Nanobody variants against phage tail assembly chaperone G

The target was phage tail assembly chaperone G from Jeotgalibacillus aurantiacus, possibly a single domain of the protein. Its site combined helices bearing acidic and hydrophobic side chains with lysine-rich loops.

Target sequence: MEITLQVIDEQNEVEEKHFSVPFVPASTMLAYFEIEEKIENKKQLKPSEIKLYVDLIVKTFRNQFTAEEFFDGVPSHQLMGVITEFILSINKDPYADKKGEPSGERQKTVN

Starting nanobody (VHH): DVQLVESGGGLVQPGGSLRLSCAASESLPPGTLMAWYRQGPGEQRELVAVIASAGLTYYADSVKGRFTISRDNAKNMVYLLMSNLRPEDTAVYYCNRYGGGPWGQGTQVTVSS

Residues are numbered sequentially along each chain, not by an antibody scheme. Every structure and effect on binding described here came from computation, not experiment.

In the starting model, CDR1 placed Pro30 on target Glu37 and Leu33 on target Ile87 and Asn91. In CDR2, Ser53 and Ala54 hydrogen-bonded to target Glu36, while Leu56 rested on target Leu45 and Tyr53. The nanobody's Val50, Tyr58 and Tyr98 gathered around target Leu88. This was the first working design, the best so far against which each variant was judged.

The first variant, A54Y with Y98L, was predicted to weaken binding greatly. CDR2 Ala54 had lain against target Ile39, and CDR3 Tyr98 against target Leu88. The variant could not be placed reliably, so crowding at 54 and poorer coverage of Leu88 remained only possible causes.

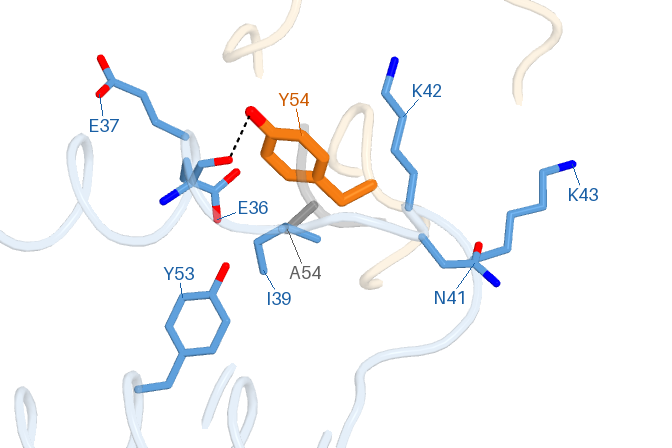
A54Y near target Glu36, Ile39 and Asn41, with the old side chain gray, the new one orange and target residues blue. Only one of the repeated predictions is pictured each time, with dashes for its possible hydrogen bonds; a bond that most other predictions lack is treated as absent in the text.

For L56G with Y58E, the prediction was much weaker binding, with no dependable pose. Glycine removed the CDR2 side chain that had covered target Leu45 and Tyr53. Glutamate replaced a ring on target Leu88 with a negative charge near target Glu85. Either could plausibly have been costly.

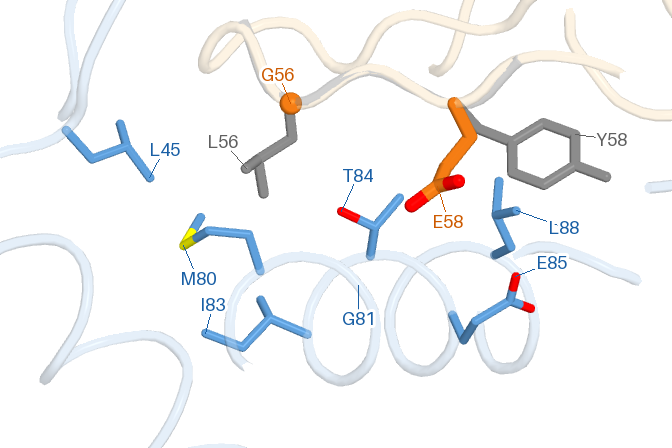
L56G and Y58E laid onto the earlier pose, near target Leu45, Glu85 and Leu88.

P30K with Y58K was predicted to strengthen binding and became the working design. Lys58 kept the contact with target Leu88 and added a salt bridge to target Glu85, while CDR1 Lys30 reached target Glu36 as well as Glu37. Positive charge probably suited these acidic patches, though neither mutation was tried alone. As the pose shifted, nanobody Gly31 gained a backbone hydrogen bond to target Tyr32. Nanobody Ser53 and Ala54 lost their backbone bonds to Glu36, and Ala54 moved from target Ile39 to Leu45.

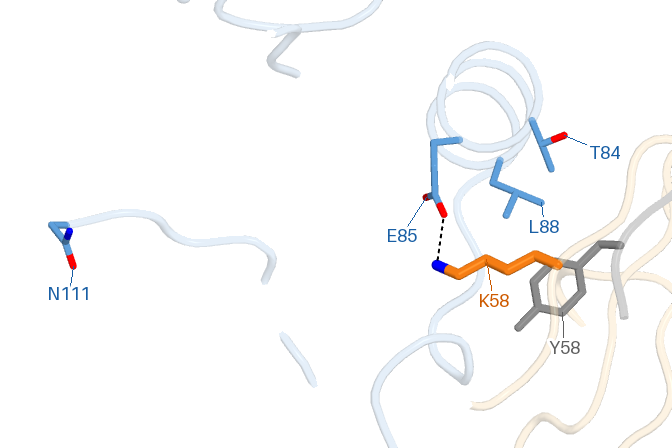
Y58K beside target Thr84, Glu85 and Leu88.

Combining G31L and K58F was predicted to weaken binding sharply. No credible complex emerged. Phenylalanine could not preserve the salt bridge to target Glu85, and leucine added bulk where CDR1 Gly31 had brought its backbone up to target Tyr32.

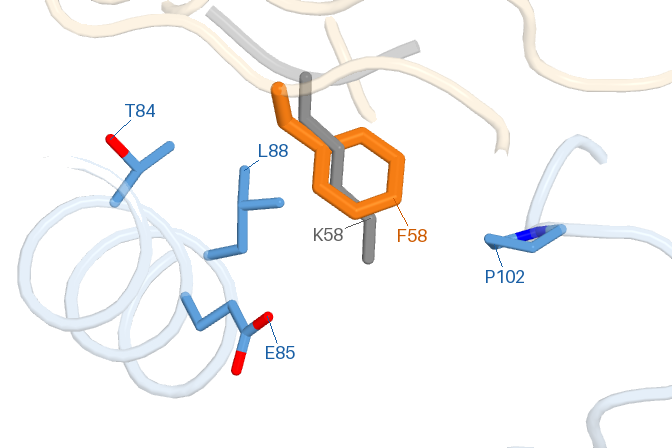
K58F near target Thr84, Glu85 and Leu88.

K30I with K58D was also predicted to weaken binding greatly, and the pose was uncertain. Both lysines facing the target's glutamates were gone. Aspartate at 58 would probably have repelled target Glu85, the former salt-bridge partner.

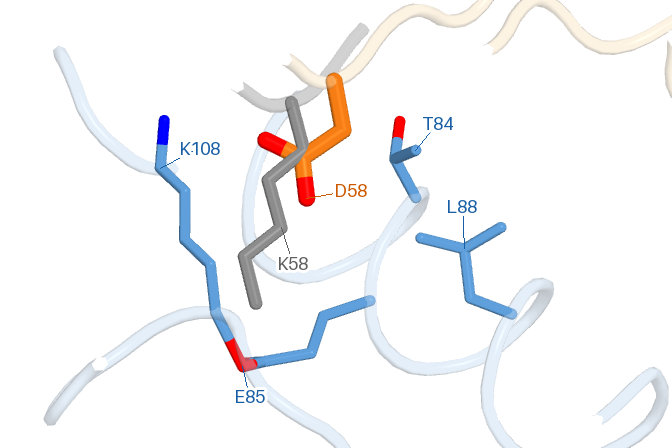
K58D near target Glu85, Leu88 and Lys108.

A large predicted weakening followed A54W with T57D. Where Ala54 had rested on target Leu45, tryptophan also packed against Ile39, Tyr53 and Met80 and hydrogen-bonded to Glu36 and Tyr53. CDR2 Asp57 traded threonine's faint contact with target Thr84 for a hydrogen bond to target Asn111. However, the pose shifted, separating nanobody Leu56 from Leu45 and ending Lys58's packing on Glu85. The new contacts apparently did not compensate.

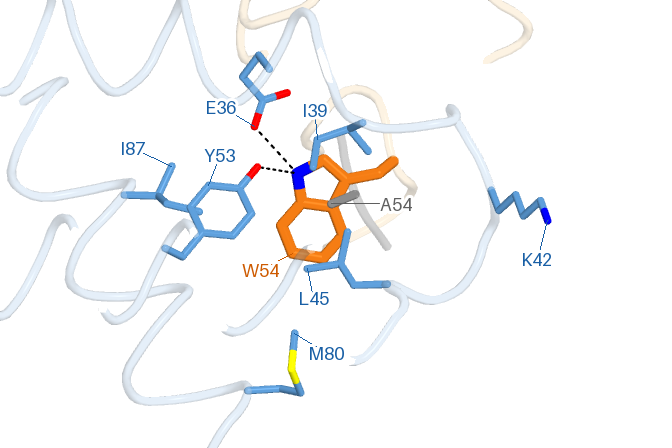
A54W among target Glu36, Ile39, Leu45, Tyr53 and Met80.

The variant carrying S53N, G99R and G100Y was predicted to strengthen binding, and all three mutations entered the working design. CDR2 Asn53 kept serine's hydrogen bond to target Glu36, and its longer side chain also bonded to target Tyr53 and packed on Ile39. In CDR3, Arg99 lay against target Lys92, which glycine had only grazed, despite their like charges. Tyr100 just brushed target Glu101.

In the shifted pose, nanobody Ala54 left target Leu45 for Asn41 and Lys42, and nanobody Gly55 formed a backbone-to-backbone hydrogen bond with Lys42. Nanobody Leu33 lost target Ile87. The closer CDR2 fit was a plausible source of the gain, but the three mutations could not be separated.

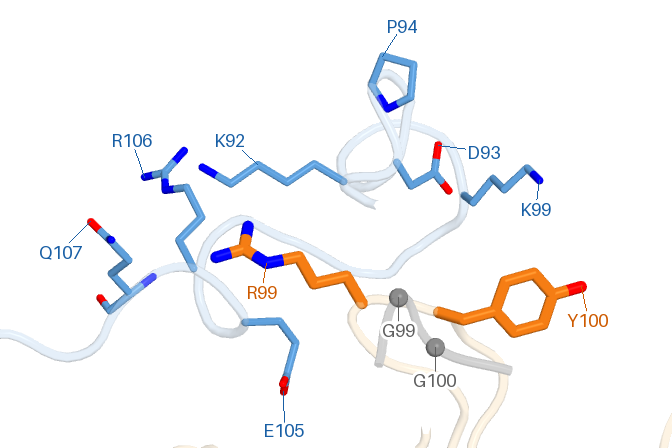
G99R and G100Y near target Lys92, Asp93 and Glu105.

G55L with Y98F was predicted to weaken binding substantially. Phe98 still packed on target Leu88. Leu55 touched target Lys43, Gln44 and Leu45 but lacked glycine's backbone bond to Lys42, and nanobody Ala54 and Leu56 lost packing too. A side chain at 55 may have kept the two loops from meeting closely.

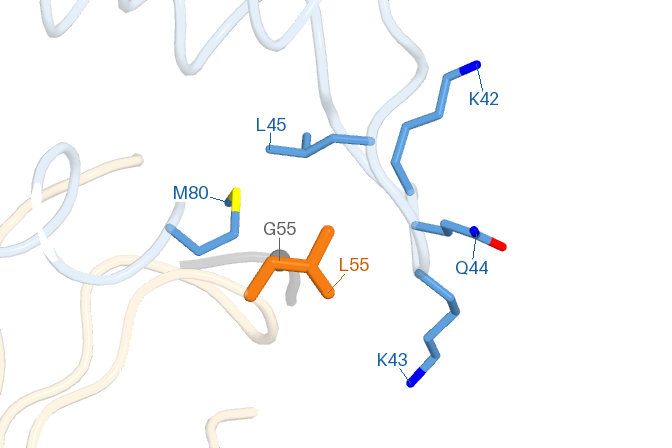
G55L beside target Lys42, Lys43, Gln44 and Leu45.

With N53S, K58S and Y100G, predicted binding became far weaker and no reliable pose was found. The serines shortened the side chains that had reached target Tyr53 and Ile39 from position 53 and Glu85 from position 58. Those losses seemed likelier causes than removing the marginal contact of nanobody Tyr100.

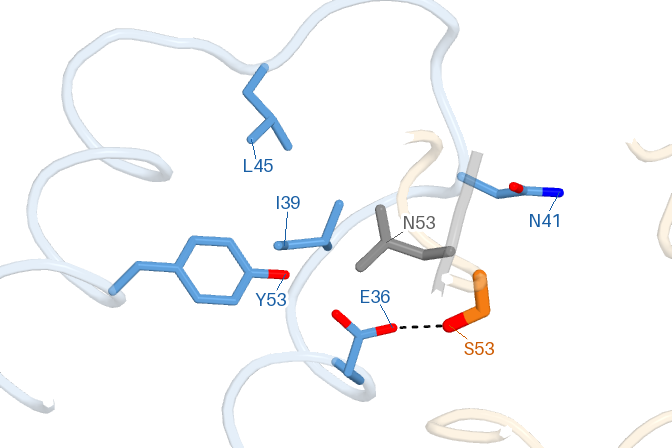
N53S near target Glu36, Ile39 and Tyr53.

Together, G31R, T32I and R99H were predicted to weaken binding markedly. Arg31 kept the backbone bond to target Tyr32 and added packing on Phe33 and Glu36. Ile32 lost threonine's faint touch on Phe33, while His99 stayed on target Lys92. Although nanobody Leu33 and Leu56 gained hydrophobic contacts, Ala54 came away from target Asn41 and Lys42, suggesting that the shifted pose suited CDR2 less well.

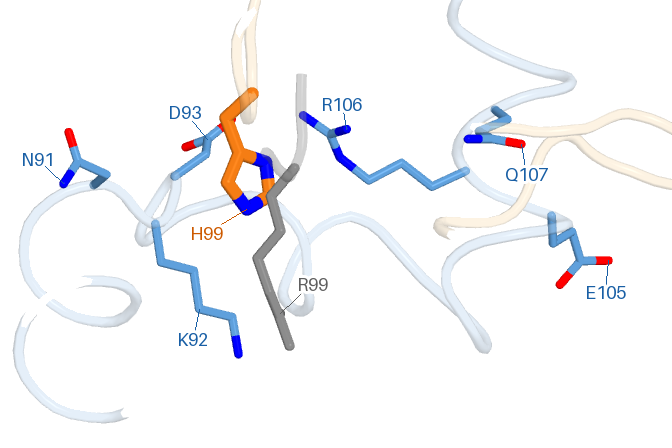
R99H near target Asn91, Lys92 and Asp93.

G31D, A54D and L56M gave a steep predicted weakening of binding. The complex could not be modelled with confidence. Both aspartates put negative charge in the neighborhood of target Glu36, and methionine changed the shape that had fitted target Leu45 and Tyr53. Their separate effects were unknown.

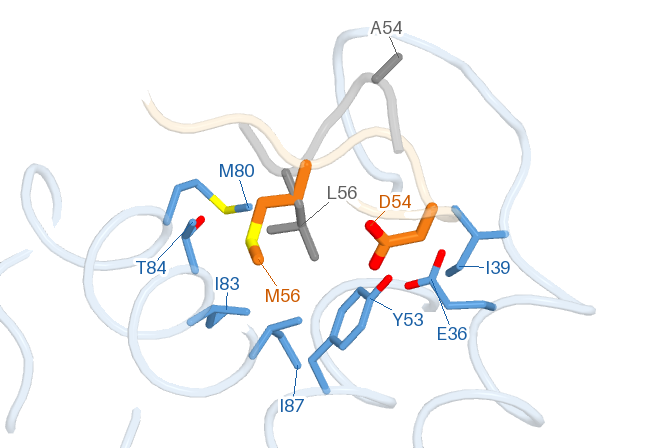
A54D and L56M laid onto the earlier pose, near target Glu36, Ile39, Tyr53 and Met80.

The combination of G31K, Y98W and R99Y was predicted to weaken binding heavily. Trp98 kept target Leu88, bonded to its backbone and reached Asn91, while Tyr99 remained on target Lys92. Lys31 packed on target Phe33 and Glu36 but lost the bond to Tyr32. Nanobody Lys30 also lost a hydrogen bond to the backbone of target Ile39, and Ala54 left target Asn41. Again, extra packing came with lost backbone bonds.

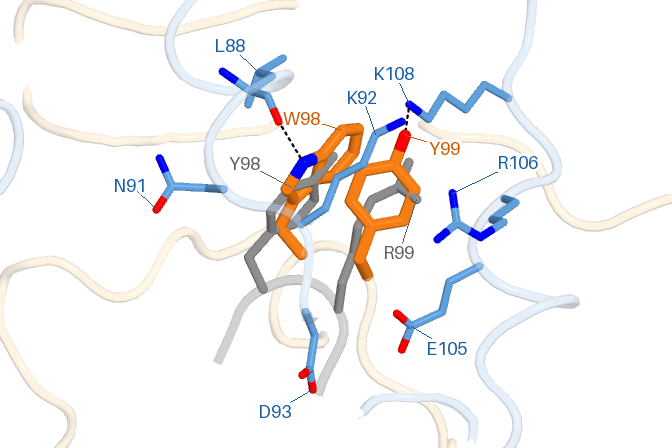
Y98W and R99Y near target Leu88, Asn91 and Lys92.

K30R, G55L and R99K were predicted to weaken binding greatly, although two of the mutations conserved charge. Lys30 had hydrogen-bonded to the backbone of target Glu36 and Ile39, whereas Arg30 only skimmed the helix. Lys99 held no lasting contact in place of arginine's with target Lys92. Leu55 again exchanged the Lys42 bond for packing on target residues 43 to 45, and nanobody Ala54 left Asn41 and Lys42.

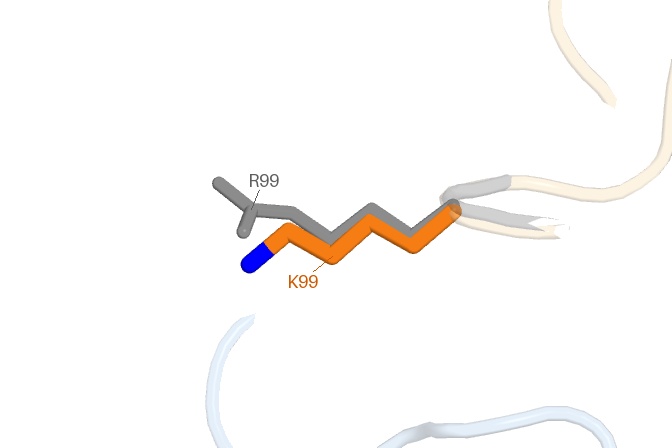
R99K with the old nanobody laid onto the new pose, where no target residue is close enough to be drawn.

N53S with Y98F was predicted to weaken binding, though less severely. Phe98 retained target Leu88. Ser53 held target Glu36 but lost Tyr53 and Ile39. Nanobody Ala54 and Gly55 lost their packing and backbone bond, respectively, on the target's Asn41–Lys42 loop, while Leu33 and Leu56 picked up target Ile87 and Met80. This suggested that asparagine helped seat CDR2, although the missing hydroxyl at 98 could have contributed.

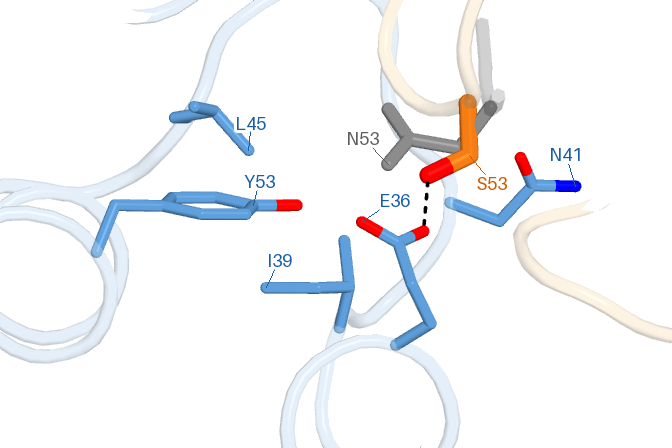
N53S beside target Glu36, Ile39, Asn41 and Tyr53.

For T32K, Y98R and Y100R, binding was predicted to weaken drastically, leaving no trustworthy pose. Nanobody Thr32 and Tyr100 had made only glancing contacts, but Tyr98 had covered target Leu88. Losing that ring, or crowding more positive charge near target Lys92, may have been responsible.

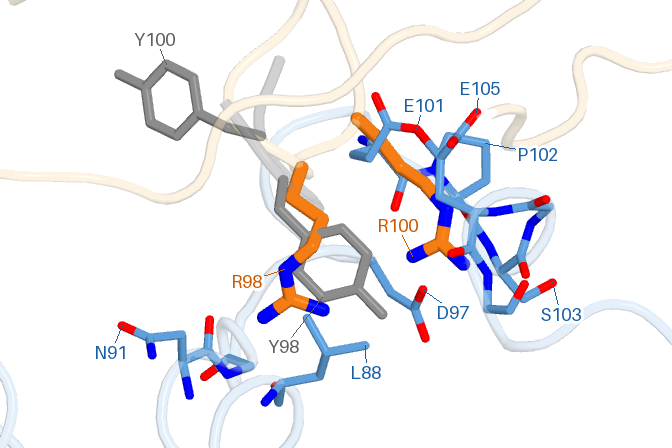
Y98R and Y100R laid onto the earlier pose, near target Leu88, Lys92 and Glu101.

K30I paired with R99N was predicted to weaken binding considerably. Ile30 packed on target Glu36 and Glu37 but had no amine to bond to the target backbone. The shorter Asn99 left target Lys92 and scarcely reached Asn91. CDR2 loosened as well, losing Ala54's packing on target Asn41 and Gly55's bond to target Lys42.

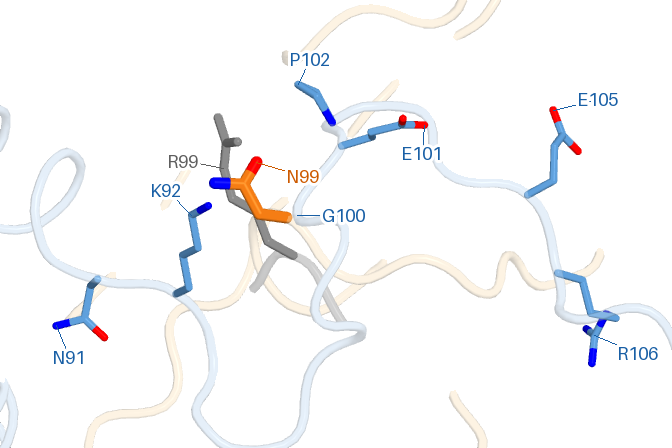
R99N near target Asn91, Lys92 and Glu101.

G31P with L33F was predicted to weaken binding by a wide margin. Proline, which has no backbone NH, packed on target Tyr32 and Phe33 without glycine's hydrogen bond. Nanobody Phe33 kept target Leu88 and gained Tyr32 and Ile87, but lost Asn91. The CDR2 backbone bonds to target Asn41 and Lys42 disappeared, perhaps because the bulkier CDR1 displaced the nanobody.

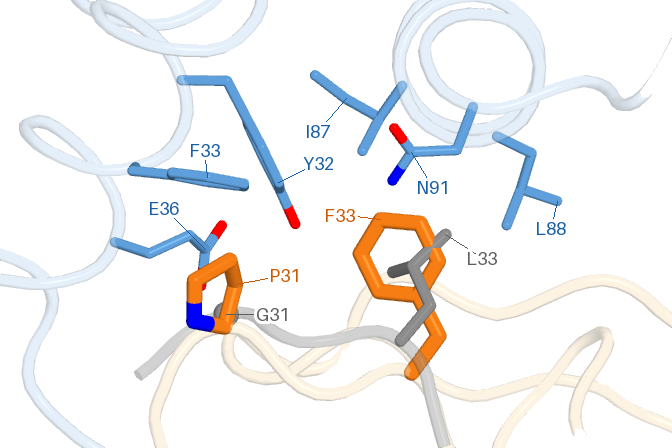
G31P and L33F near target Tyr32, Phe33, Ile87 and Leu88.

The best design overall carried P30K, S53N, Y58K, G99R and G100Y. It was predicted to bind far more strongly than the start, with moderate confidence in the modelled interface. Its framework also took part, with Arg71 hydrogen-bonded to target Asn41 and Trp103 to target Glu101.

Final nanobody: DVQLVESGGGLVQPGGSLRLSCAASESLPKGTLMAWYRQGPGEQRELVAVIANAGLTKYADSVKGRFTISRDNAKNMVYLLMSNLRPEDTAVYYCNRYRYGPWGQGTQVTVSS

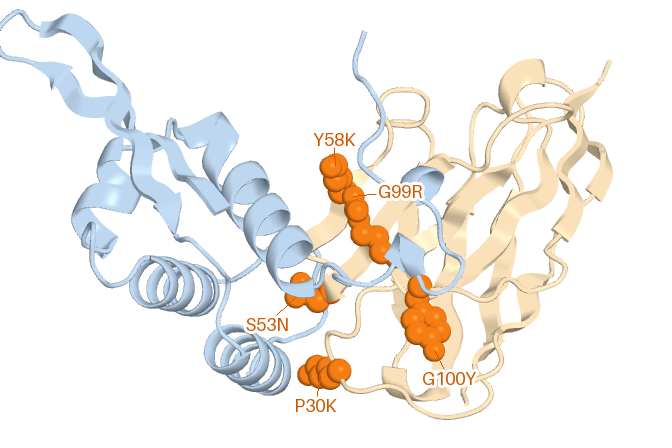
The whole final complex, with the target pale blue, the nanobody pale orange and side chains that differ from the start as orange spheres.

The predictions favored nanobody lysines at 30, reaching the backbone of target Glu36 and Ile39, and at 58, pairing with target Glu85. They favored asparagine at 53 to link target Glu36 and Tyr53. Small residues, Gly31, Ala54 and Gly55, appeared to let the nanobody backbone bond to target Tyr32, Asn41 and Lys42. Hydrophobic cover came from Leu33, Val50 and Tyr98 around target Leu88, and from Leu56 on target Leu45 and Tyr53. Arg99 was retained against target Lys92, though the contacts did not explain a preference for that like-charged pair.

Because mutations always came in groups, each preference was an inference. The predictions argued against larger side chains at 31, 54 and 55, acidic residues at 58, and added packing that pulled CDR2 away from target Asn41 and Lys42.